Mutating an antibody Fv against a phage protein

Target, a coil-containing protein from unclassified Zobellviridae: MSWLDGSEKVIRGESYRQVELKVNQFHLDKEKIGEEWEEDEAGIQCSGGRVLTKRFHIVLRRTKKSS

Starting Fv: VH: QVQLVQSGAEVKKPGSSVKVSCKASGGTYIVYIISWVRQAPGQGLEWMGWIITGRGRTNYAQKFQGRVIITADESSNTAYMELNSLKSEDTAVYYCAKDGGYNYYDDDDDDDPYSIIWGQGTMVTVSS VL: DIVLTQTPLSLPVSLGDQASISCRSSQSLLDSYSGNDLHWYLQKPGQSPKLLIYKVSNRASGVPDRFSGSGSGTDFTLKISRVEAEDLGVYFCSQEDDKMITTFGAGTKLELK

Predicted complex (target, then binder):
């Protein structure tokens, strides 16, 4: 498992592309403050069979708090 | 207004390498996608790979895996595509294309418009 | 790999004609579980490609309303209601998958009779 310090973030978007871009910005911002985050093993997931906005999402969990 | 300006045309010998640059000007996003697409004379478009800037994550077309290296220098807003072990069939115009751009990752009601800007192209000729 | 098959490869027209270009994918796009997106580009002679239609039916900024896109599943169509001289060139469809791997159709050349 990827938990060390136990914080969680869900990033959502309208497409895989949008979520990928957001995740990359998220990691960049967190690295600047000394944090490390790990993407959930499921990766980017899509809510199928429904009419939903922002139906793509990924869960991230912090593995290192700021120093 | 974002513009992509690519380096000039090159003539190369078989077995050598080429490195094409693509400078993004007029934009300020740190995280965006640069894709590389080539077009041989009289042929269609062929995707080579992409880079997501910021952390430098890449993905390459299987055909070019092991021969292509895509990088980015964030301080100059310039992406590079290096193609190694050139052959005559690598003669083509090489395009970069920019998509996306985010300084923000929080969930909101923003649309996801697809907007892509292409560079002017760089002719690479491989001949003996 | 997803293959996009465009028909026709060449489309001779007179100015003012309607034009219709087909793109057929080897796998279903835009179903409930797919993240694949279908786009259309125009490449005029000596120029880089320019985006016309994104995500099947959305016109890019500055694209005249005589261009329209439609389709779902495996069958997609670009229509031009009244061809003008500036519309001549090669039209490509493209798709990107969940890893943003992109494939292109072979192109359709719109040219004068």
């Amino acid at each position: 498992m990827s938990w060390l310090d136990g914080s969680e973030k869900v990033i959502r978007g309208e497409s895989y592309r949008q979520v990928e871009l957001k995740v990359n910005q998220f990691h960049l911002d967190k690295e600047k403050i000394g944090e490390e985050w790990e993407e959930d093993e499921a990766g980017i997931q899509c809510s199928g069979g429904r009419v939903l906005t922002k139906r793509f999402h990924i869960v991230l969990r912090r593995t290192k708090k700021s120093s | 207004q974002v513009q992509l300006v690519q380096s000039g045309a090159e003539v190369k010998k078989p077995g050598s390498s080429v490195k094409v640059s693509c400078k993004a000007s007029g934009g300020t996003y740190i995280v965006y996608i640069i894709s590389w697409v080539r077009q041989a004379p009289g042929q269609g478009l062929e995707w080579m790979g992409w880079i997501i800037t910021g952390r430098g994550r890449t993905n390459y077309a299987q055909k070019f895996q092991g021969r292509v290296i895509i990088t980015a220098d964030e301080s100059s807003n310039t992406a590079y595509m290096e193609l190694n072990s050139l052959k005559s069939e690598d003669t083509a115009v090489y395009y970069c294309a920019k998509d996306g751009g985010y300084n923000y990752y929080d969930d909101d009601d923003d649309d996801d418009p697809y907007s892509i800007i292409w560079g002017q192209g760089t002719m690479v000729t491989v001949s003996s | 790999d997803i293959v996009l098959t465009q028909t026709p490869l060449s489309l001779p027209v007179s100015l003012g004609d309607q034009a219709s270009i087909s793109c057929r994918s080897s796998q279903s796009l835009l179903d409930s579980y797919s993240g694949n997106d279908l786009h259309w580009y125009l490449q005029k002679p000596g120029q880089s490609p320019k985006l016309l239609i994104y995500k099947v039916s959305n016109r890019a900024s500055g694209v005249p309303d005589r261009f329209s896109g439609s389709g779902s599943g495996t069958d997609f169509t670009l229509k031009i209601s009244r061809v003008e001289a500036e519309d001549l060139g090669v039209y490509f469809c493209s798709q990107e998958d969940d890893k943003m791997i992109t494939t292109f159709g072979a192109g359709t050349k719109l040219e004068l009779k």

The site centred on a target helix bearing R17, E20, L21, N24 and Q25, flanked by strands and loops. Antibody residues are marked HC (heavy chain) or LC (light chain) and numbered sequentially along each chain; unmarked residues belong to the target. Structures and outcomes were computed rather than measured, with each mutant's effect inferred from a predicted complex.

1. The first mutant was HC I52S/N103Y/S115D. HC I52 had packed against E20 and N24, HC N103 grazed Q25, and HC S115 made no stable contact. Our model estimated that the mutations boosted binding. In a shifted pose, HC S52 hydrogen-bonded to E20 and N24, and HC Y103 lay against Q18, L21 and K22. A hydroxyl among polar groups and a ring over leucine were both plausible contributors. This mutant became the current lead.

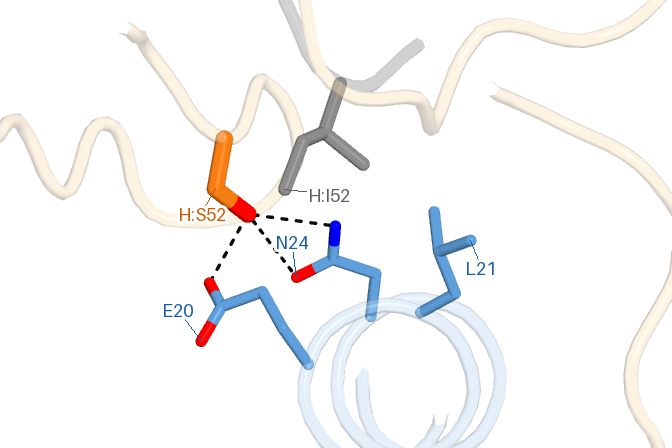
HC I52S beside E20, L21 and N24, with the old side chain gray, the new one orange and target residues blue. Throughout, dashed lines are the polar contacts of just the one model drawn; some don't hold up in repeat predictions, and the text doesn't count them.

2. In LC L30S/K55Y/M100I, only LC M100 had held steady contacts, with Y16 and R17. Judged against the current lead, the mutant conferred diminished predicted binding and was dropped. LC I100 kept both partners, but packing of HC W50 on Y16 and LC D98 on F56 disappeared. The branched isoleucine may have fitted less well than flexible methionine, although it was not tested alone.

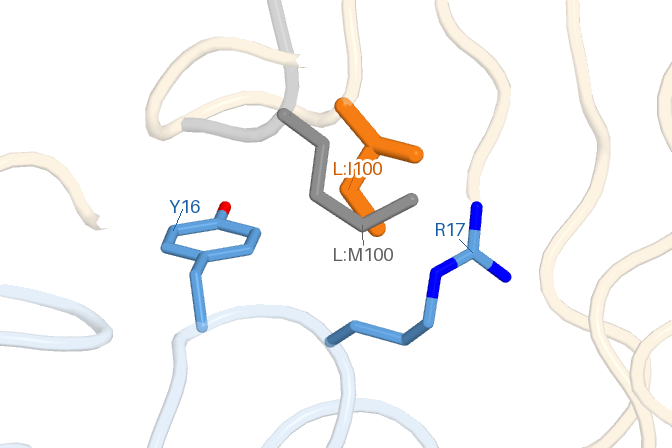
LC M100I with Y16 and R17.

3. Next, HC D99I with LC I101R was examined. HC D99, in CDR-H3, had formed a salt bridge with R17, while LC I101 had no steady partner. Predicted binding was enhanced, and both mutations were carried forward. HC I99 packed against R17, and LC R101 stayed uninvolved. That salt bridge was evidently dispensable, perhaps because arginine also offers a long aliphatic stem for nonpolar contact.

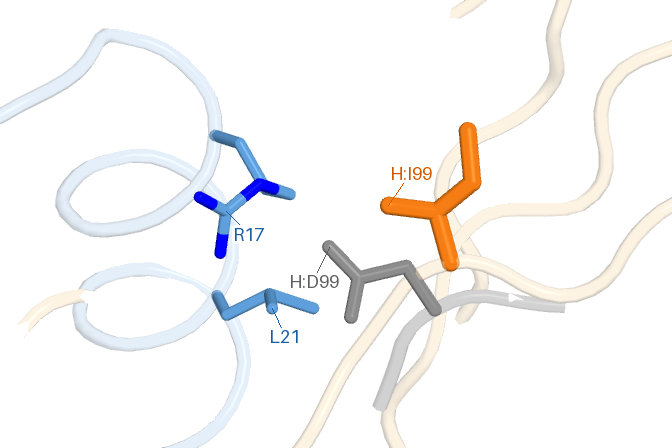
HC D99I with R17 and L21.

4. HC T53S/R57D altered CDR-H2, where HC T53 brushed N24 and HC R57 formed salt bridges with E20 and E39. Predicted binding after these mutations was sharply reduced, and they were discarded. HC D57 placed a negative charge beside E20, the pose moved, and HC R55 took up a bridge to E20. Charge repulsion was the likeliest cause.

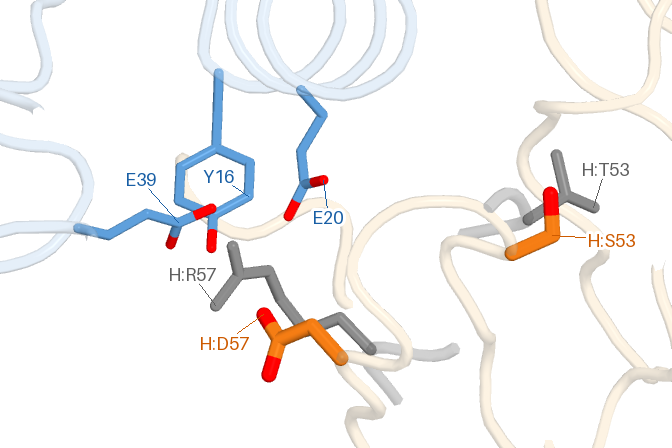
HC R57D and HC T53S with Y16, E20 and E39.

5. HC Y29H/I99H/Y103N changed the noncontacting HC Y29, HC I99 on R17, and HC Y103 on Q18, L21 and K22. With these mutations, the modelled association seemed to deteriorate, and the current lead stood. HC H99 still packed against R17, but HC N103 only grazed Q25. Losing the ring's cover of the helix probably contributed.

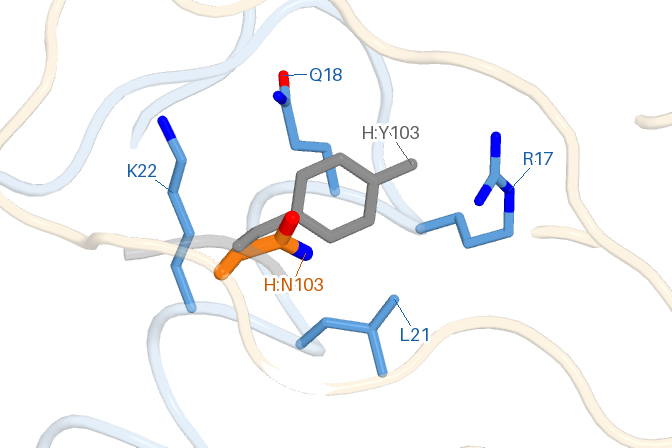
HC Y103N with R17, Q18, L21 and K22.

6. HC R57K/Y105I replaced the arginine bridging E20 and E39 and a tyrosine that lay against I11, K22, Q25, F26 and D29, hydrogen-bonding to D29. Our model estimated that binding fell steeply, and the mutant was rejected. It could not be placed reliably on the target, so its contacts were unknown. Lysine lacks arginine's broad guanidinium group, and isoleucine lacks tyrosine's reach and hydroxyl; either might have mattered.

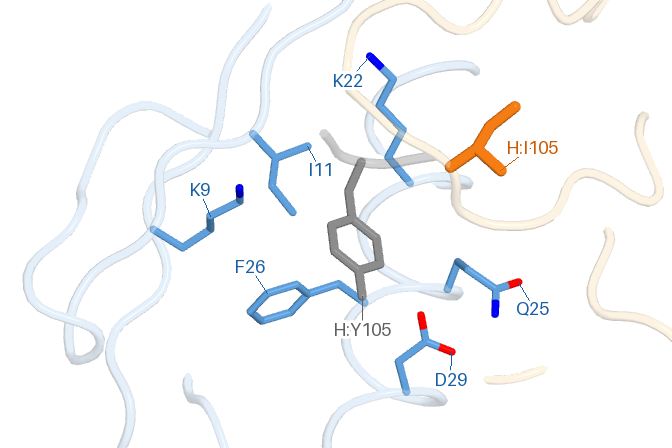
HC Y105I laid onto the earlier design's pose, with K9, I11, K22, Q25, F26 and D29.

7. HC Y114A with LC S34P replaced a ring resting on R17 and a serine with a backbone hydrogen bond to target R55. Against the current lead, the pair gave weaker predicted binding and was not kept. LC P34 preserved that bond and added packing on C46, whereas HC A114 scarcely reached R17. Reduced cover of the arginine was the more apparent cost.

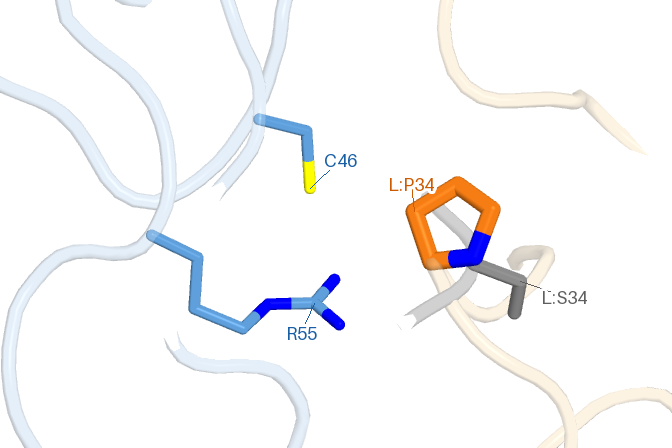
LC S34P with target C46 and R55.

8. HC Y105N with LC S32T/K55S was then examined. HC Y105 had spanned the patch around F26, LC S32 grazed G48, and LC K55 sat near the like-charged R17. Predicted binding was greatly diminished, leaving the current lead in place. HC N105 made no stable contact, and HC Y103 lost Q18 and L21. As with mutant 6, this suggested that the tyrosine helped anchor CDR-H3.

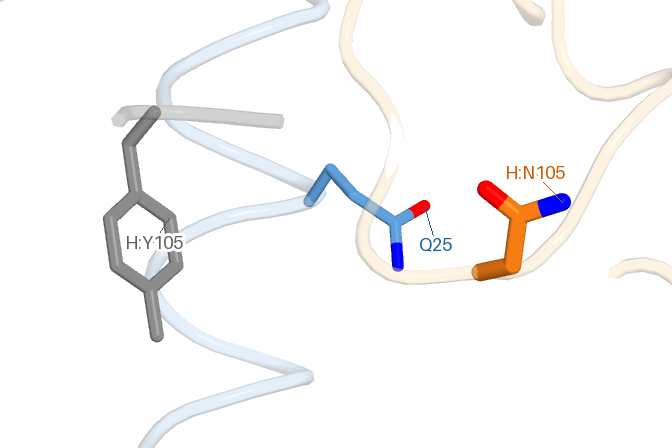
HC Y105N near Q25, with the old binder laid onto the new pose.

9. HC D107Y/D112E came with LC N36Q, at a position without steady contact. HC D107 had a backbone hydrogen bond to K22; HC D112 packed on E14 and Q18, hydrogen-bonded to S15 and formed a salt bridge with R17. Predicted binding after the mutations was reduced, and none was retained. HC Y107 gained Q25, F26 and D29, but the pose shifted and HC E112 only brushed Q18 and L21. The new contacts apparently did not repay the loss of the shorter aspartate's network.

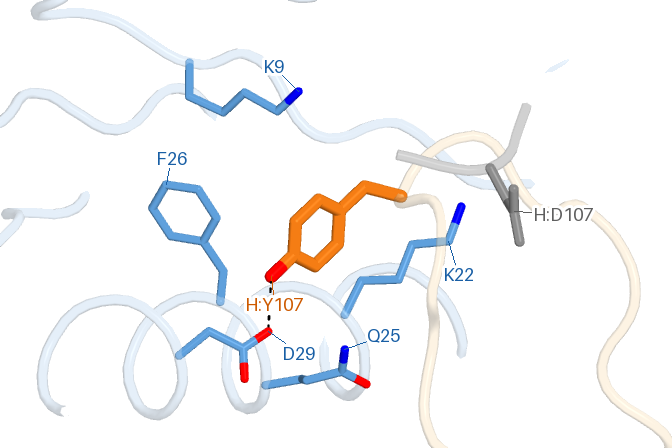
HC D107Y with K9, K22, Q25, F26 and D29.

10. In HC T53F/I99Y/Y103N, the original residues had respectively grazed N24, packed on R17, and covered Q18, L21 and K22. The modelled association seemed to weaken, and the mutant was set aside. HC F53 made a backbone hydrogen bond to N24 and HC Y99 stayed on R17, but HC N103 again barely reached Q25. This loss, shared with mutant 5, was the likely liability.

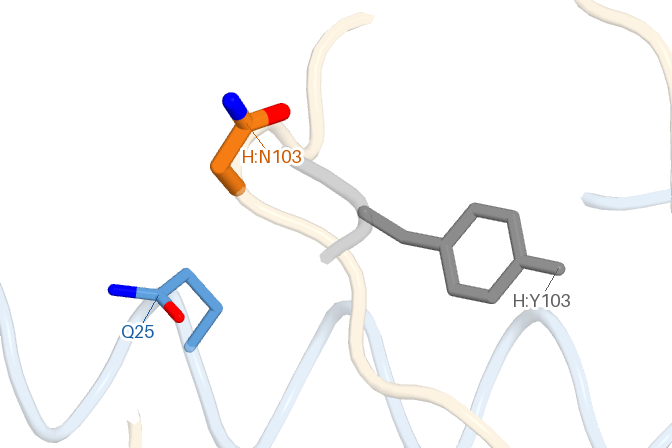
HC Y103N near Q25, with the old binder laid onto the new pose.

11. HC S52G/R57K with LC G35S changed the serine bonded to E20 and N24, the arginine paired with E20 and E39, and a glycine skimming target C46, R55 and F56. Our model estimated a large drop in binding, so the current lead remained. HC G52 lost the hydrogen bonds, and HC K57 bonded to Y16 instead of the glutamates. Positive charge alone seemed insufficient at HC 57, though the serine's loss confounded the comparison.

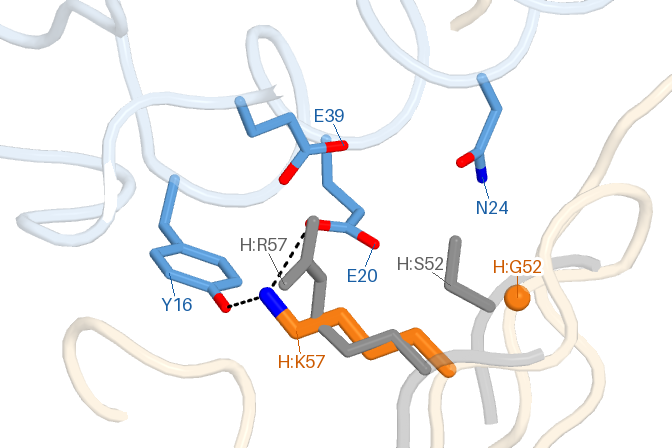
HC R57K and HC S52G with Y16, E20, N24 and E39.

12. HC Y29F/I99F was combined with LC D37G. HC Y29 had no steady partner, HC I99 packed on R17, and LC D37 brushed target R55. Judged against the current lead, this mutant conferred much stronger predicted binding and replaced it. HC F99 packed on R17, while the other new residues made no stable contact. HC V31 gained L28 and a backbone hydrogen bond to N24. An aromatic face suits arginine, but the contacts did not establish which mutation produced so large a gain.

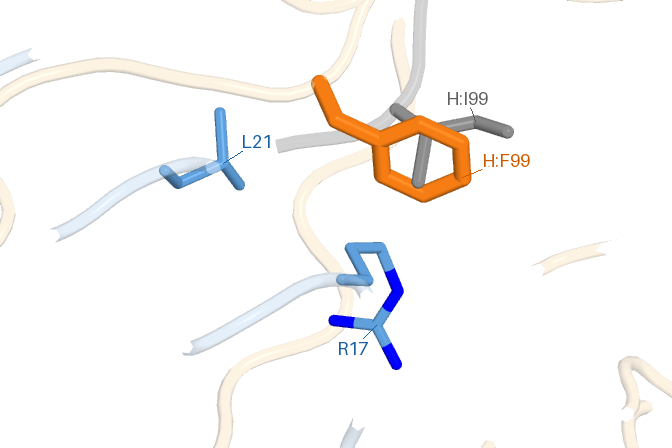
HC I99F with R17 and L21.

13. HC F99H/D112N was examined next, altering the ring on R17 and the aspartate linked to S15 and R17. Predicted binding was diminished, and the mutations were dropped. HC H99 still met R17, but HC N112 only grazed Q18 and K22, and neighbouring backbone hydrogen bonds to R17 and Q18 vanished. With mutant 9, this suggested that both the charge and the length of aspartate mattered.

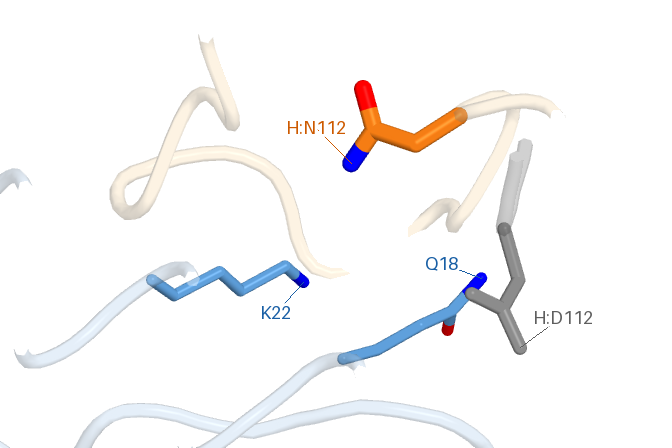
HC D112N with Q18 and K22, with the old binder laid onto the new pose.

14. In LC S32D/N36R/E96W, LC S32 had made a backbone hydrogen bond to target R55, LC N36 had brushed E14, and LC E96 had formed a salt bridge with R17. Predicted binding after these mutations was greatly reduced, and they were discarded. None of the new residues held a steady contact. Removing a countercharge from R17 may have been costly, though the other changes could have contributed.

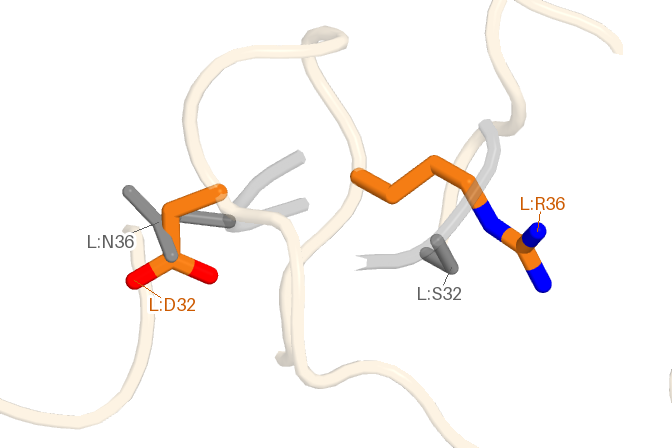
LC S32D and LC N36R, with the old binder laid onto the new pose and no target residue close enough to draw.

15. HC G100P/Y103W/Y104L changed a glycine skimming L21, the tyrosine covering Q18, L21 and K22, and a tyrosine grazing K22. The modelled association seemed to deteriorate severely, and the mutant was not kept. HC W103 packed on Q25 instead, while HC Y102 took over Q18 and L21. A bulkier ring, a stiffer backbone or both may have rearranged the loop.

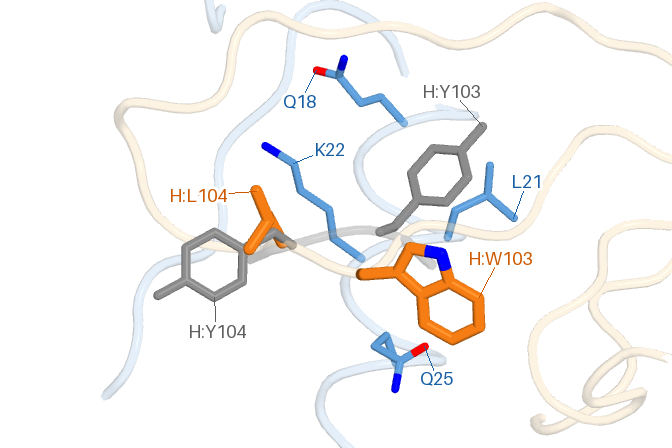
HC Y103W and HC Y104L with Q18, L21, K22 and Q25.

Mutant 12 was the best design, with a confidently modelled interface and much stronger predicted binding than the start. It carried HC Y29F/I52S/D99F/N103Y/S115D and LC D37G/I101R.

Final sequence: VH: QVQLVQSGAEVKKPGSSVKVSCKASGGTFIVYIISWVRQAPGQGLEWMGWISTGRGRTNYAQKFQGRVIITADESSNTAYMELNSLKSEDTAVYYCAKFGGYYYYDDDDDDDPYDIIWGQGTMVTVSS VL: DIVLTQTPLSLPVSLGDQASISCRSSQSLLDSYSGNGLHWYLQKPGQSPKLLIYKVSNRASGVPDRFSGSGSGTDFTLKISRVEAEDLGVYFCSQEDDKMRTTFGAGTKLELK

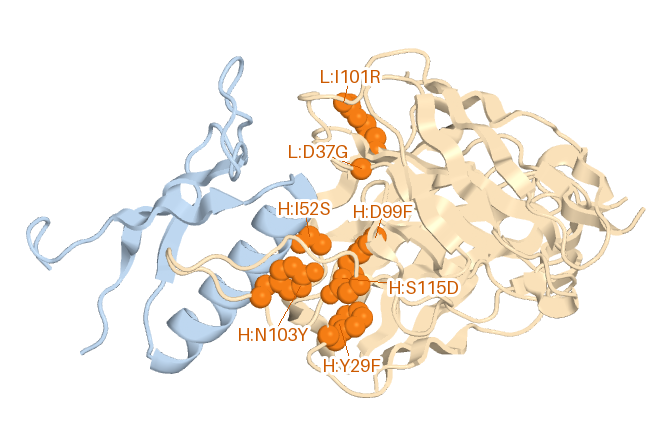
The final complex, with the target pale blue, the binder pale orange and side chains that differ from the start as orange spheres.

Because mutations always came in groups, the preferences at single positions remained inferences. The predictions favored surrounding R17 with aromatic rings at HC 99 and HC 114, methionine at LC 100, and carboxylates from HC D112 and LC E96. On the acidic side of the site, they favored arginine at HC 57 for E20 and E39, and serine at HC 52 for hydrogen bonds to E20 and N24. Tyrosine suited both HC 103, over Q18, L21 and K22, and HC 105, against I11, Q25, F26 and D29. The predictions argued against placing an acid beside E20, shrinking the tyrosines at HC 103, 105 or 114, or assuming that similar residues would serve: mutants with lysine at HC 57, tryptophan at HC 103, or glutamate or asparagine at HC 112 all fared worse.